User: The target is a NIPSNAP domain-containing protein from Amycolatopsis.

Target sequence: MTEMCELFELRQYTLHPGRREELVALFDRHFVESQAEAGMRVYGQFRDLDDPDRFVWIRGFPDAARRAEALAAFYERHPAWRTHRHTANATMVDSGDVLLLEPVTGSLDAAGAGPPGVAGFGAGGAGPPRVVGSGGGGAGPPGVVVGSGAGDAGPRGVVVGSGGGGAGPPGVVAGSGVGGAAPVAAASGLFEIVVAYPDDPAEFPDVFRQEITPALAEAGTPPLASFRTSLRRNDYPRLPIREGEQVFAWLTRLPPGHERLPLPPALTERSSRPPDRLRLAPTPRSWLR

Starting minibinder: PTIPEYRRLAEYYYRRVKASPKATPIQKRLAEKLYRRILNPNLTEDEVRRLYEYFLDRIIDFL

Structure prediction before any mutation:
């Protein structure tokens, strides 16, 4: 039985001009399996189609306690992060645009078990660890040092991995859309994430179920998953998140023409602040594709 | 510093970044974004302090 994630991070990085492909390659090569080994699930990593200097990605955790444990395991102790953190951080202007989210409807695992992870720990797979306590590695990752003067944040460190060997979603999308040779499945292989700022966050999940979801489905872009801001405070404060905000976000596949469809009136009538609309192309190793 | 003091300091540095010839448009937009987050009334004192420290760390080289 696959353990479901109850907590997610939507992470949006602003990069130095011209540095995105370096980060994509590094992430796909080194940071997919290493995060799984640390106990988190990397659901997807993407290029922003409208901004060549933005990299967007999503990871999940079983719950808040295991988020804190997995982040510590990765950023403080994992050799992949320790080896590559400076290269990764050098690509970034800002890695602190992070939303901590809880699922509301749908599931990122809709087609299967989700990306591999060591989540649920004792999930037998790891056999008893040989005792490695003293080998916790030299310097841990430079976590965000207690608030002050910490270098670039983000996962301290950019989580960059090329996803070496990580399982993609079932039904691998082969070479879709970009000069690919094989026919693409009916799905576009491209995504939109909408981050909405409802005037009444408490009512909005019902509005989404009753009014927005049907409108999106009628337009041919049914939501795959939706999320709201977690009410939890950040219990791993070494890594910044956007705190004090209440947002509602959802994921769709882009329609075949890749256009942004008009937003449903139910959203625009309830949100004086315009949403963020992210059109996203998965990297080669992204599980969501 | 108190929450109002952090916000006054953040405004001061933000305005200086906006005027700085060293800052690129991306860096000016980052400074604006982070400054607006510091103004969020729902933050605790510790959250304001950590966000302020993150803000300075990102903009100090542009002054």
């Amino acid at each position: 039985m696959t353990e479901m994630c109850e907590l997610f991070e939507l992470r949006q990085y602003t990069l130095h001009p011209g540095r995105r492909e370096e980060l994509v390659a590094l992430f796909d090569r080194h940071f997919v399996e290493s995060q799984a080994e640390a106990g988190m699930r990397v659901y997807g990593q993407f290029r922003d189609l409208d901004d060549p200097d933005r990299f967007v990605w999503i990871r999940g955790f079983p719950d808040a306690a295991r988020r804190a444990e997995a982040l510590a395991a990765f950023y403080e102790r994992h050799p992949a992060w320790r080896t590559h953190r400076h290269t990764a951080n050098a690509t970034m202007v800002d890695s602190g645009d992070v939303l901590l989210l809880e699922p509301v409807t749908g599931s990122l695992d809709a087609a299967g078990a989700g990306p591999p992870g060591v989540a649920g720990f004792g999930a037998g797979g790891a056999g008893p660890p040989r005792v490695v306590g003293s080998g916790g590695g030299g310097a841990g990752p430079p976590g965000v040092v207690v608030g002050s003067g910490a270098g670039d944040a983000g996962p301290r460190g950019v989580v960059v991995g090329s996803g070496g060997g990580g399982a993609g979603p079932p039904g691998v999308v082969a070479g879709s859309g970009v000069g690919g040779a094989a026919p693409v499945a009916a799905a576009s292989g491209l995504f939109e994430i909408v981050v909405a700022y409802p005037d009444d966050p408490a009512e909005f999940p019902d509005v989404f179920r009753q009014e927005i979801t049907p409108a999106l489905a009628e337009a041919g872009t049914p939501p795959l998953a939706s999320f709201r801001t977690s009410l939890r405070r950040n219990d791993y404060p070494r890594l910044p998140i956007r705190e004090g905000e209440q947002v509602f976000a959802w994921l769709t596949r882009l329609p075949p023409g890749h256009e942004r469809l008009p937003l449903p009136p139910a959203l625009t009538e309830r949100s004086s602040r315009p949403p963020d609309r992210l059109r996203l192309a998965p990297t080669p190793r992204s599980w969501l594709r | 510093p108190t929450i109002p003091e952090y916000r006054r300091l953040a405004e001061y540095y933000y305005r200086r970044v906006k005027a700085s010839p060293k800052a690129t448009p991306i860096q000016k937009r980052l400074a604006e974004k982070l400054y607006r987050r510091i103004l969020n009334p729902n933050l605790t004192e510790d959250e304001v302090r950590r966000l302020y420290e993150y803000f300075l760390d990102r903009i100090i080289d542009f002054l």

Model: However plausible they seem, the structures and binding effects here are computed, not measured.

User: What does T44D do to the binder?

Model: It is predicted to bind worse, so the start remains the incumbent. Binder T44, in a loop, grazes target R233. Aspartate might pair with that arginine, but the variant cannot be placed reliably on the target, leaving the decline unexplained.

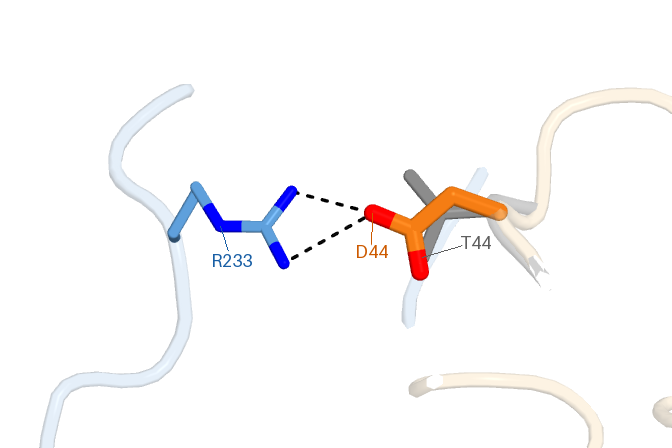
T44D beside target R233, with the old side chain gray, the new one orange and target residues blue. The close-ups each come from a single predicted structure, whose polar contacts are dashed; the description keeps to bonds found in a majority of the models.

User: What about I26K with R37K?

Model: This variant badly underperforms in silico and is dropped. On binder helix 2, I26 rests against target P17 and V93, while R37 forms a salt bridge with target D97. The new pose is uncertain. Lysine may suit the nonpolar patch poorly, or lack arginine's reach, but the two effects cannot be separated.

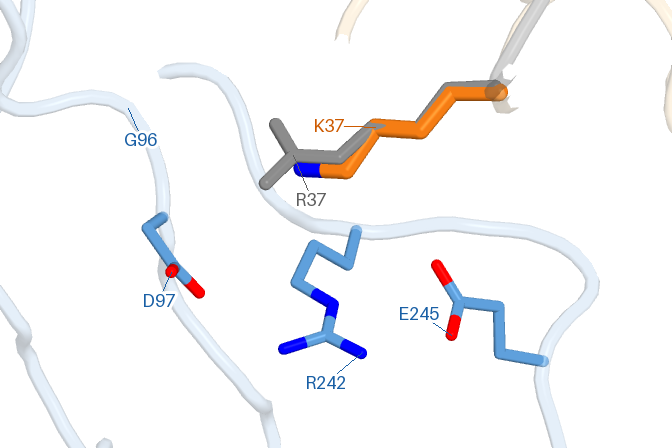
R37K overlaid on the incumbent's pose, near target D97 and R242.

User: And R37V with Y54T?

Model: Predicted binding is far worse, and the incumbent stays. Binder Y54, on helix 3, hydrogen-bonds to target D94 and the G96 backbone and lies against P240. No dependable pose emerges, but threonine is probably too short for those contacts, and valine cannot keep the salt bridge to target D97. Either loss could matter.

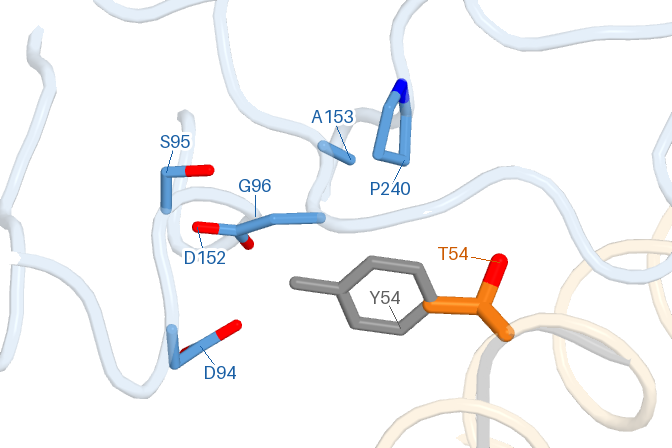
Y54T overlaid on the incumbent's pose, near target D94, G96 and P240.

User: How does E47R fare?

Model: It is a much poorer predicted binder and is discarded. Binder E47, on helix 3, pairs with target R233 while sitting near target E243. Arginine could favor E243 but repel R233. Repulsion may dominate, although the variant's placement is too uncertain to tell.

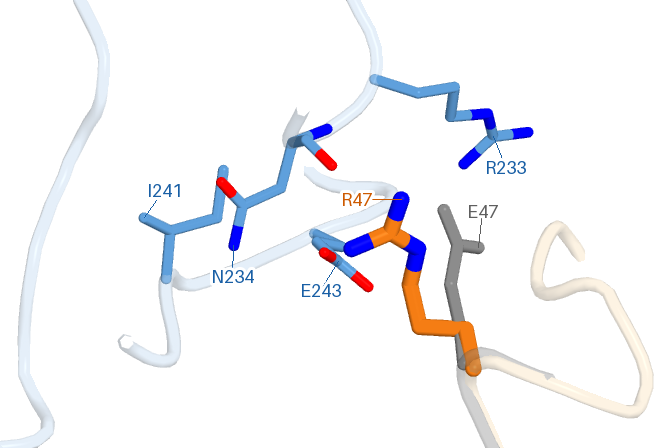
E47R overlaid on the incumbent's pose, near target R233 and E243.

User: What happens with Q27V and F62Y?

Model: The pair strongly outperforms the start in silico and becomes the incumbent. Binder position 27, on helix 2, has no persistent target contact before or after. On helix 3, Y62 brushes target H16, whereas F62 has no steady partner. The binder shifts, losing N40's packing against target G244 and N42's backbone hydrogen bond to target R233. These contacts do not explain so large a gain, and neither mutation can be credited alone.

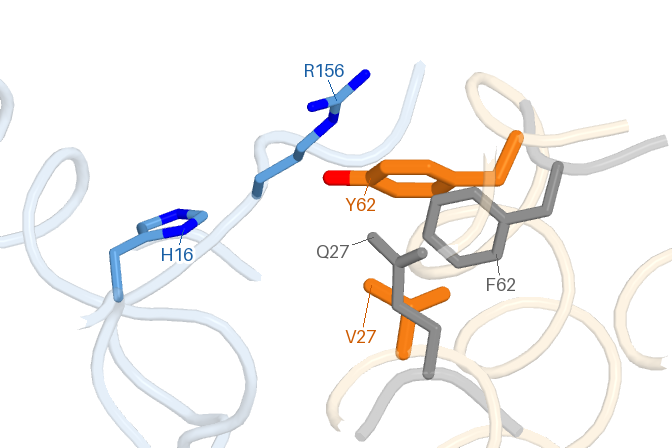
F62Y and Q27V, with target H16 and R156.

User: What does T44D do on this incumbent?

Model: Predicted binding is about unchanged, so it is not kept. Binder D44 turns a glancing contact with target R233 into a salt bridge, but the pose moves and binder R50 approaches that same arginine. Attraction and repulsion may cancel. Given its earlier result, this mutation's effect appears to depend on the surrounding design.

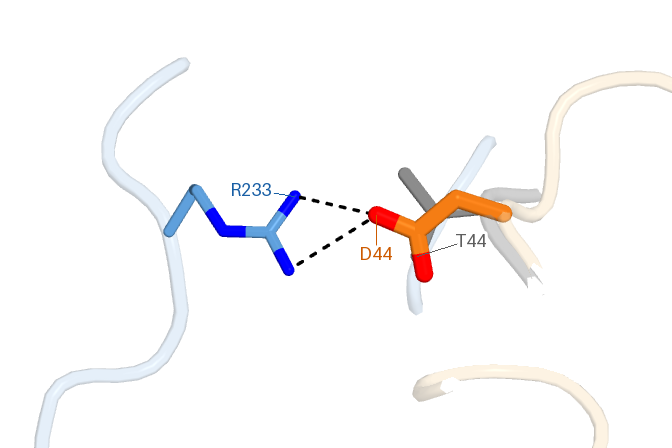
T44D beside target R233.

User: How about E47L with L51G?

Model: The variant is predicted to bind far worse and is set aside. Binder L47 still touches target E243 but cannot form the salt bridge to R233. Binder position 51 has no lasting target contact either way, though glycine may destabilize helix 3. The pose changes, and binder K33 loses its salt bridge to target D94, while N42 lets go of target G244. New contacts, including a salt bridge from binder R29 to target D51, apparently do not compensate.

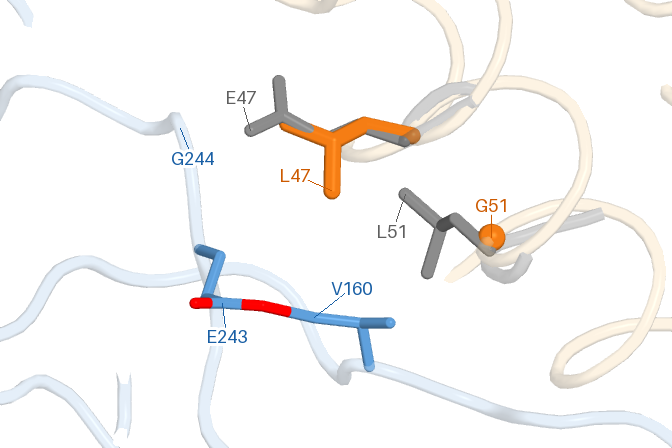
E47L and L51G, with the old binder overlaid on the new pose, near target E243 and G244.

User: What does L30V change?

Model: It gives a better predicted binder, which becomes the incumbent. On binder helix 2, L30 sits against target V93 and D94. Valine keeps both and adds target T14, while the pose adjusts and binder I26 gains contact with target D53. The shorter, branched side chain may let the helix settle more snugly.

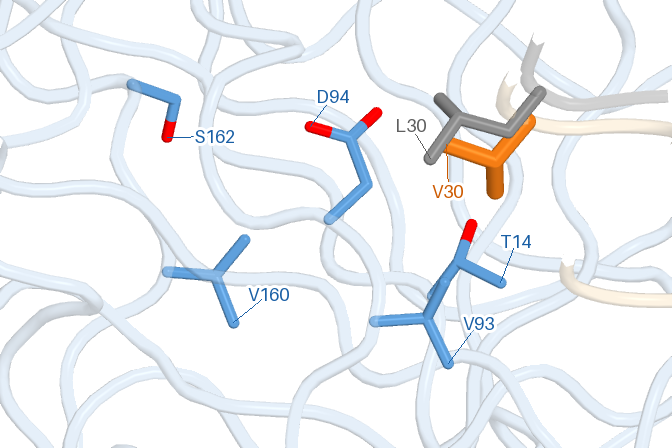
L30V among target T14, V93 and D94.

User: And E47Q?

Model: It ties with the incumbent in silico and is not adopted. Binder Q47 gives up the salt bridge to target R233 but hydrogen-bonds to target E243, removing a pairing of like charges. Binder R50 also loses its salt bridge to E243. The trade seems even, suggesting that position 47 need not be negative.

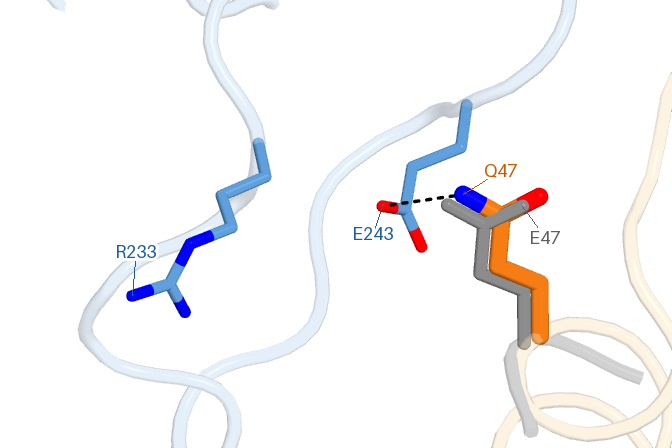
E47Q beside target R233 and E243.

User: What about V27W with R50W?

Model: This pair underperforms by a wide margin in silico, so the incumbent stands. Binder V27 only skims target V93, while R50 lies against target P237 and pairs with E243. The variant has no trustworthy pose. Either tryptophan could crowd the interface, and R50W also removes the charge for that salt bridge.

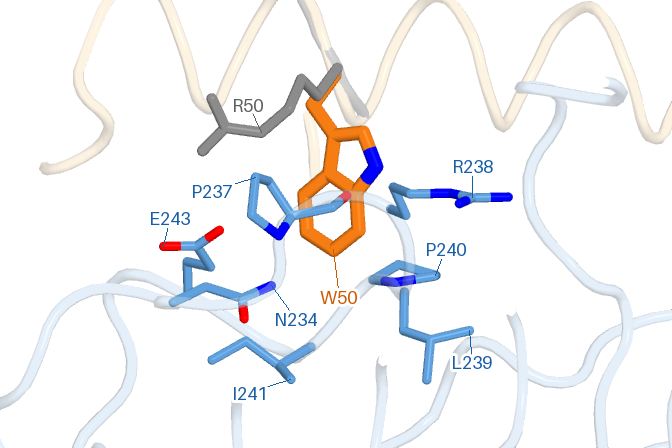
R50W overlaid on the incumbent's pose, near target P237, P240 and E243.

User: How do T24S and Y52F compare with the incumbent?

Model: The variant is predicted to bind about equally well, and neither mutation carries forward. Binder positions 24, in a loop, and 52, on helix 3, make no sustained target contact before or after, which probably explains why these conservative changes are tolerated.

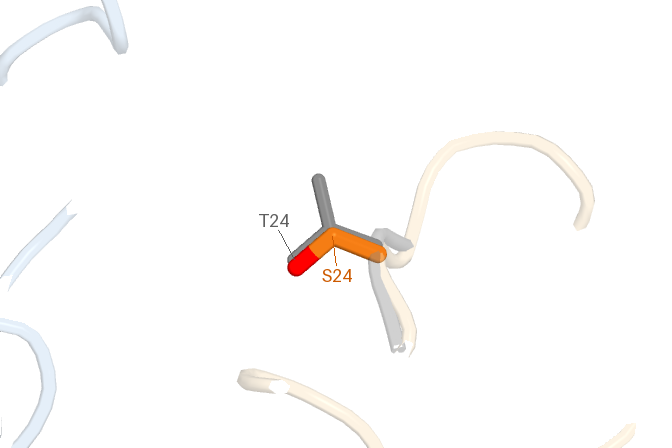
T24S, with no target residue close enough to be drawn.

User: And L34I together with E47Q?

Model: Predicted binding holds level, leaving the incumbent in place. Leucine and isoleucine at binder position 34, on helix 2, both touch target D94 only lightly. Binder Q47 again swaps the salt bridge to target R233 for a hydrogen bond to target E243, and binder R50 again loses its salt bridge. Since E47Q alone is neutral, L34I seems to add little.

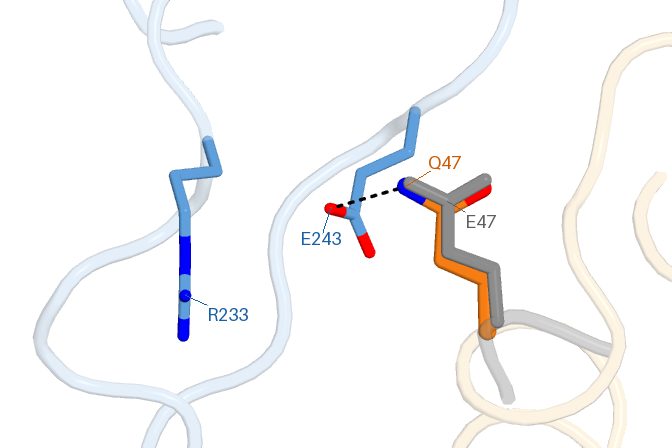
E47Q with target R233 and E243.

User: What comes of V30N with R37T?

Model: A far poorer predicted binder results, and it is not kept. Its placement is unresolved, but asparagine puts a polar amide where binder V30 nestles against target T14, V93 and D94. Threonine lacks the charge and length with which binder R37 engages target D97 and R242. Either mutation, or both, could be responsible.

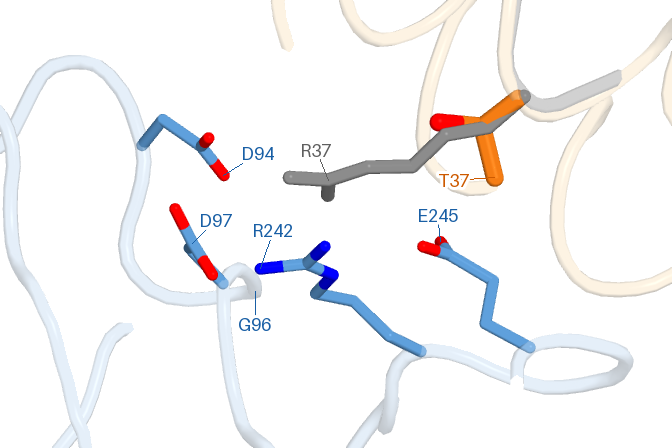
R37T overlaid on the incumbent's pose, near target D97 and R242.

User: How does T44Q do?

Model: It roughly matches the incumbent in silico and does not replace it. Binder Q44 hydrogen-bonds to target R233, which threonine only grazes, and binder D46 gains a salt bridge to it. Binder R50 also ends up near that arginine, so repulsion may offset the additions.

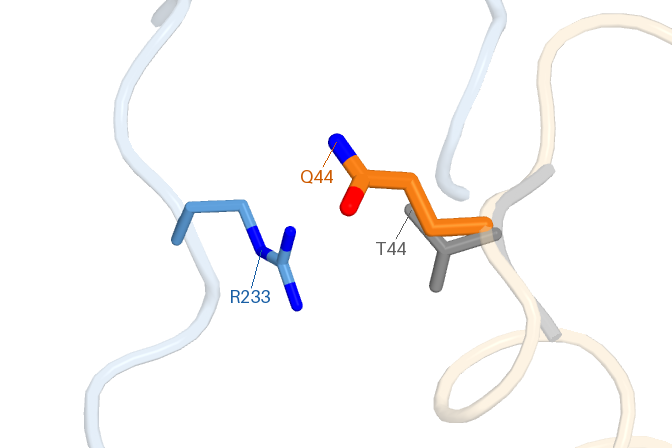
T44Q beside target R233.

User: Which design is best overall, and what does this target want?

Model: The best predicted binder carries Q27V, L30V and F62Y, and far outperforms the start in silico.

Final sequence: PTIPEYRRLAEYYYRRVKASPKATPIVKRVAEKLYRRILNPNLTEDEVRRLYEYFLDRIIDYL

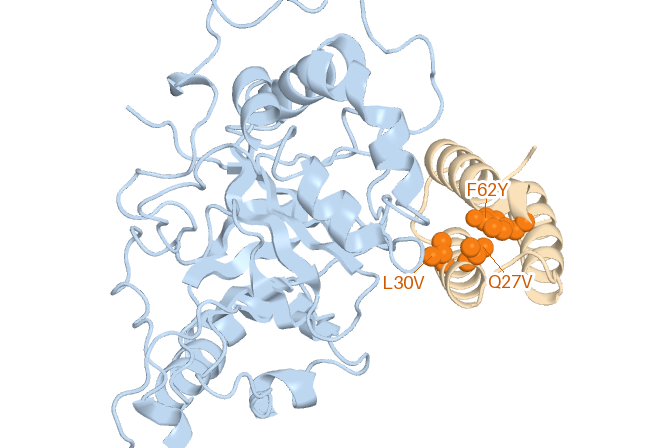
The whole final complex, with the target pale blue, the binder pale orange and the side chains changed by Q27V, L30V and F62Y as orange spheres.

The predictions favor nonpolar side chains on binder helix 2 around target V93: isoleucine at 26, and valine over leucine at 30. Further along, positively charged K33 and R37 pair with target D97. In the binder's loop, N40 and N42 hydrogen-bond to the backbone of target G244, and L43 leans on target E243.

On binder helix 3, position 47 accepts glutamate or glutamine, and R50 spans target P237 and E243. Binder Y54 offers an aromatic ring to target P240 and hydrogen bonds to D94 and the S95 and G96 backbone, while binder R58 reaches the backbone of target V93. The binder's V27 and Y62 are favored as a pair, for unclear reasons, and extra polar contacts from position 44 bring no predicted gain.

The predictions argue against arginine at binder position 47. They also disfavor variants that replace R37 or Y54, make 26 or 30 polar, put tryptophans at 27 and 50, or combine L47 with G51, although each of these warnings rests on paired mutations.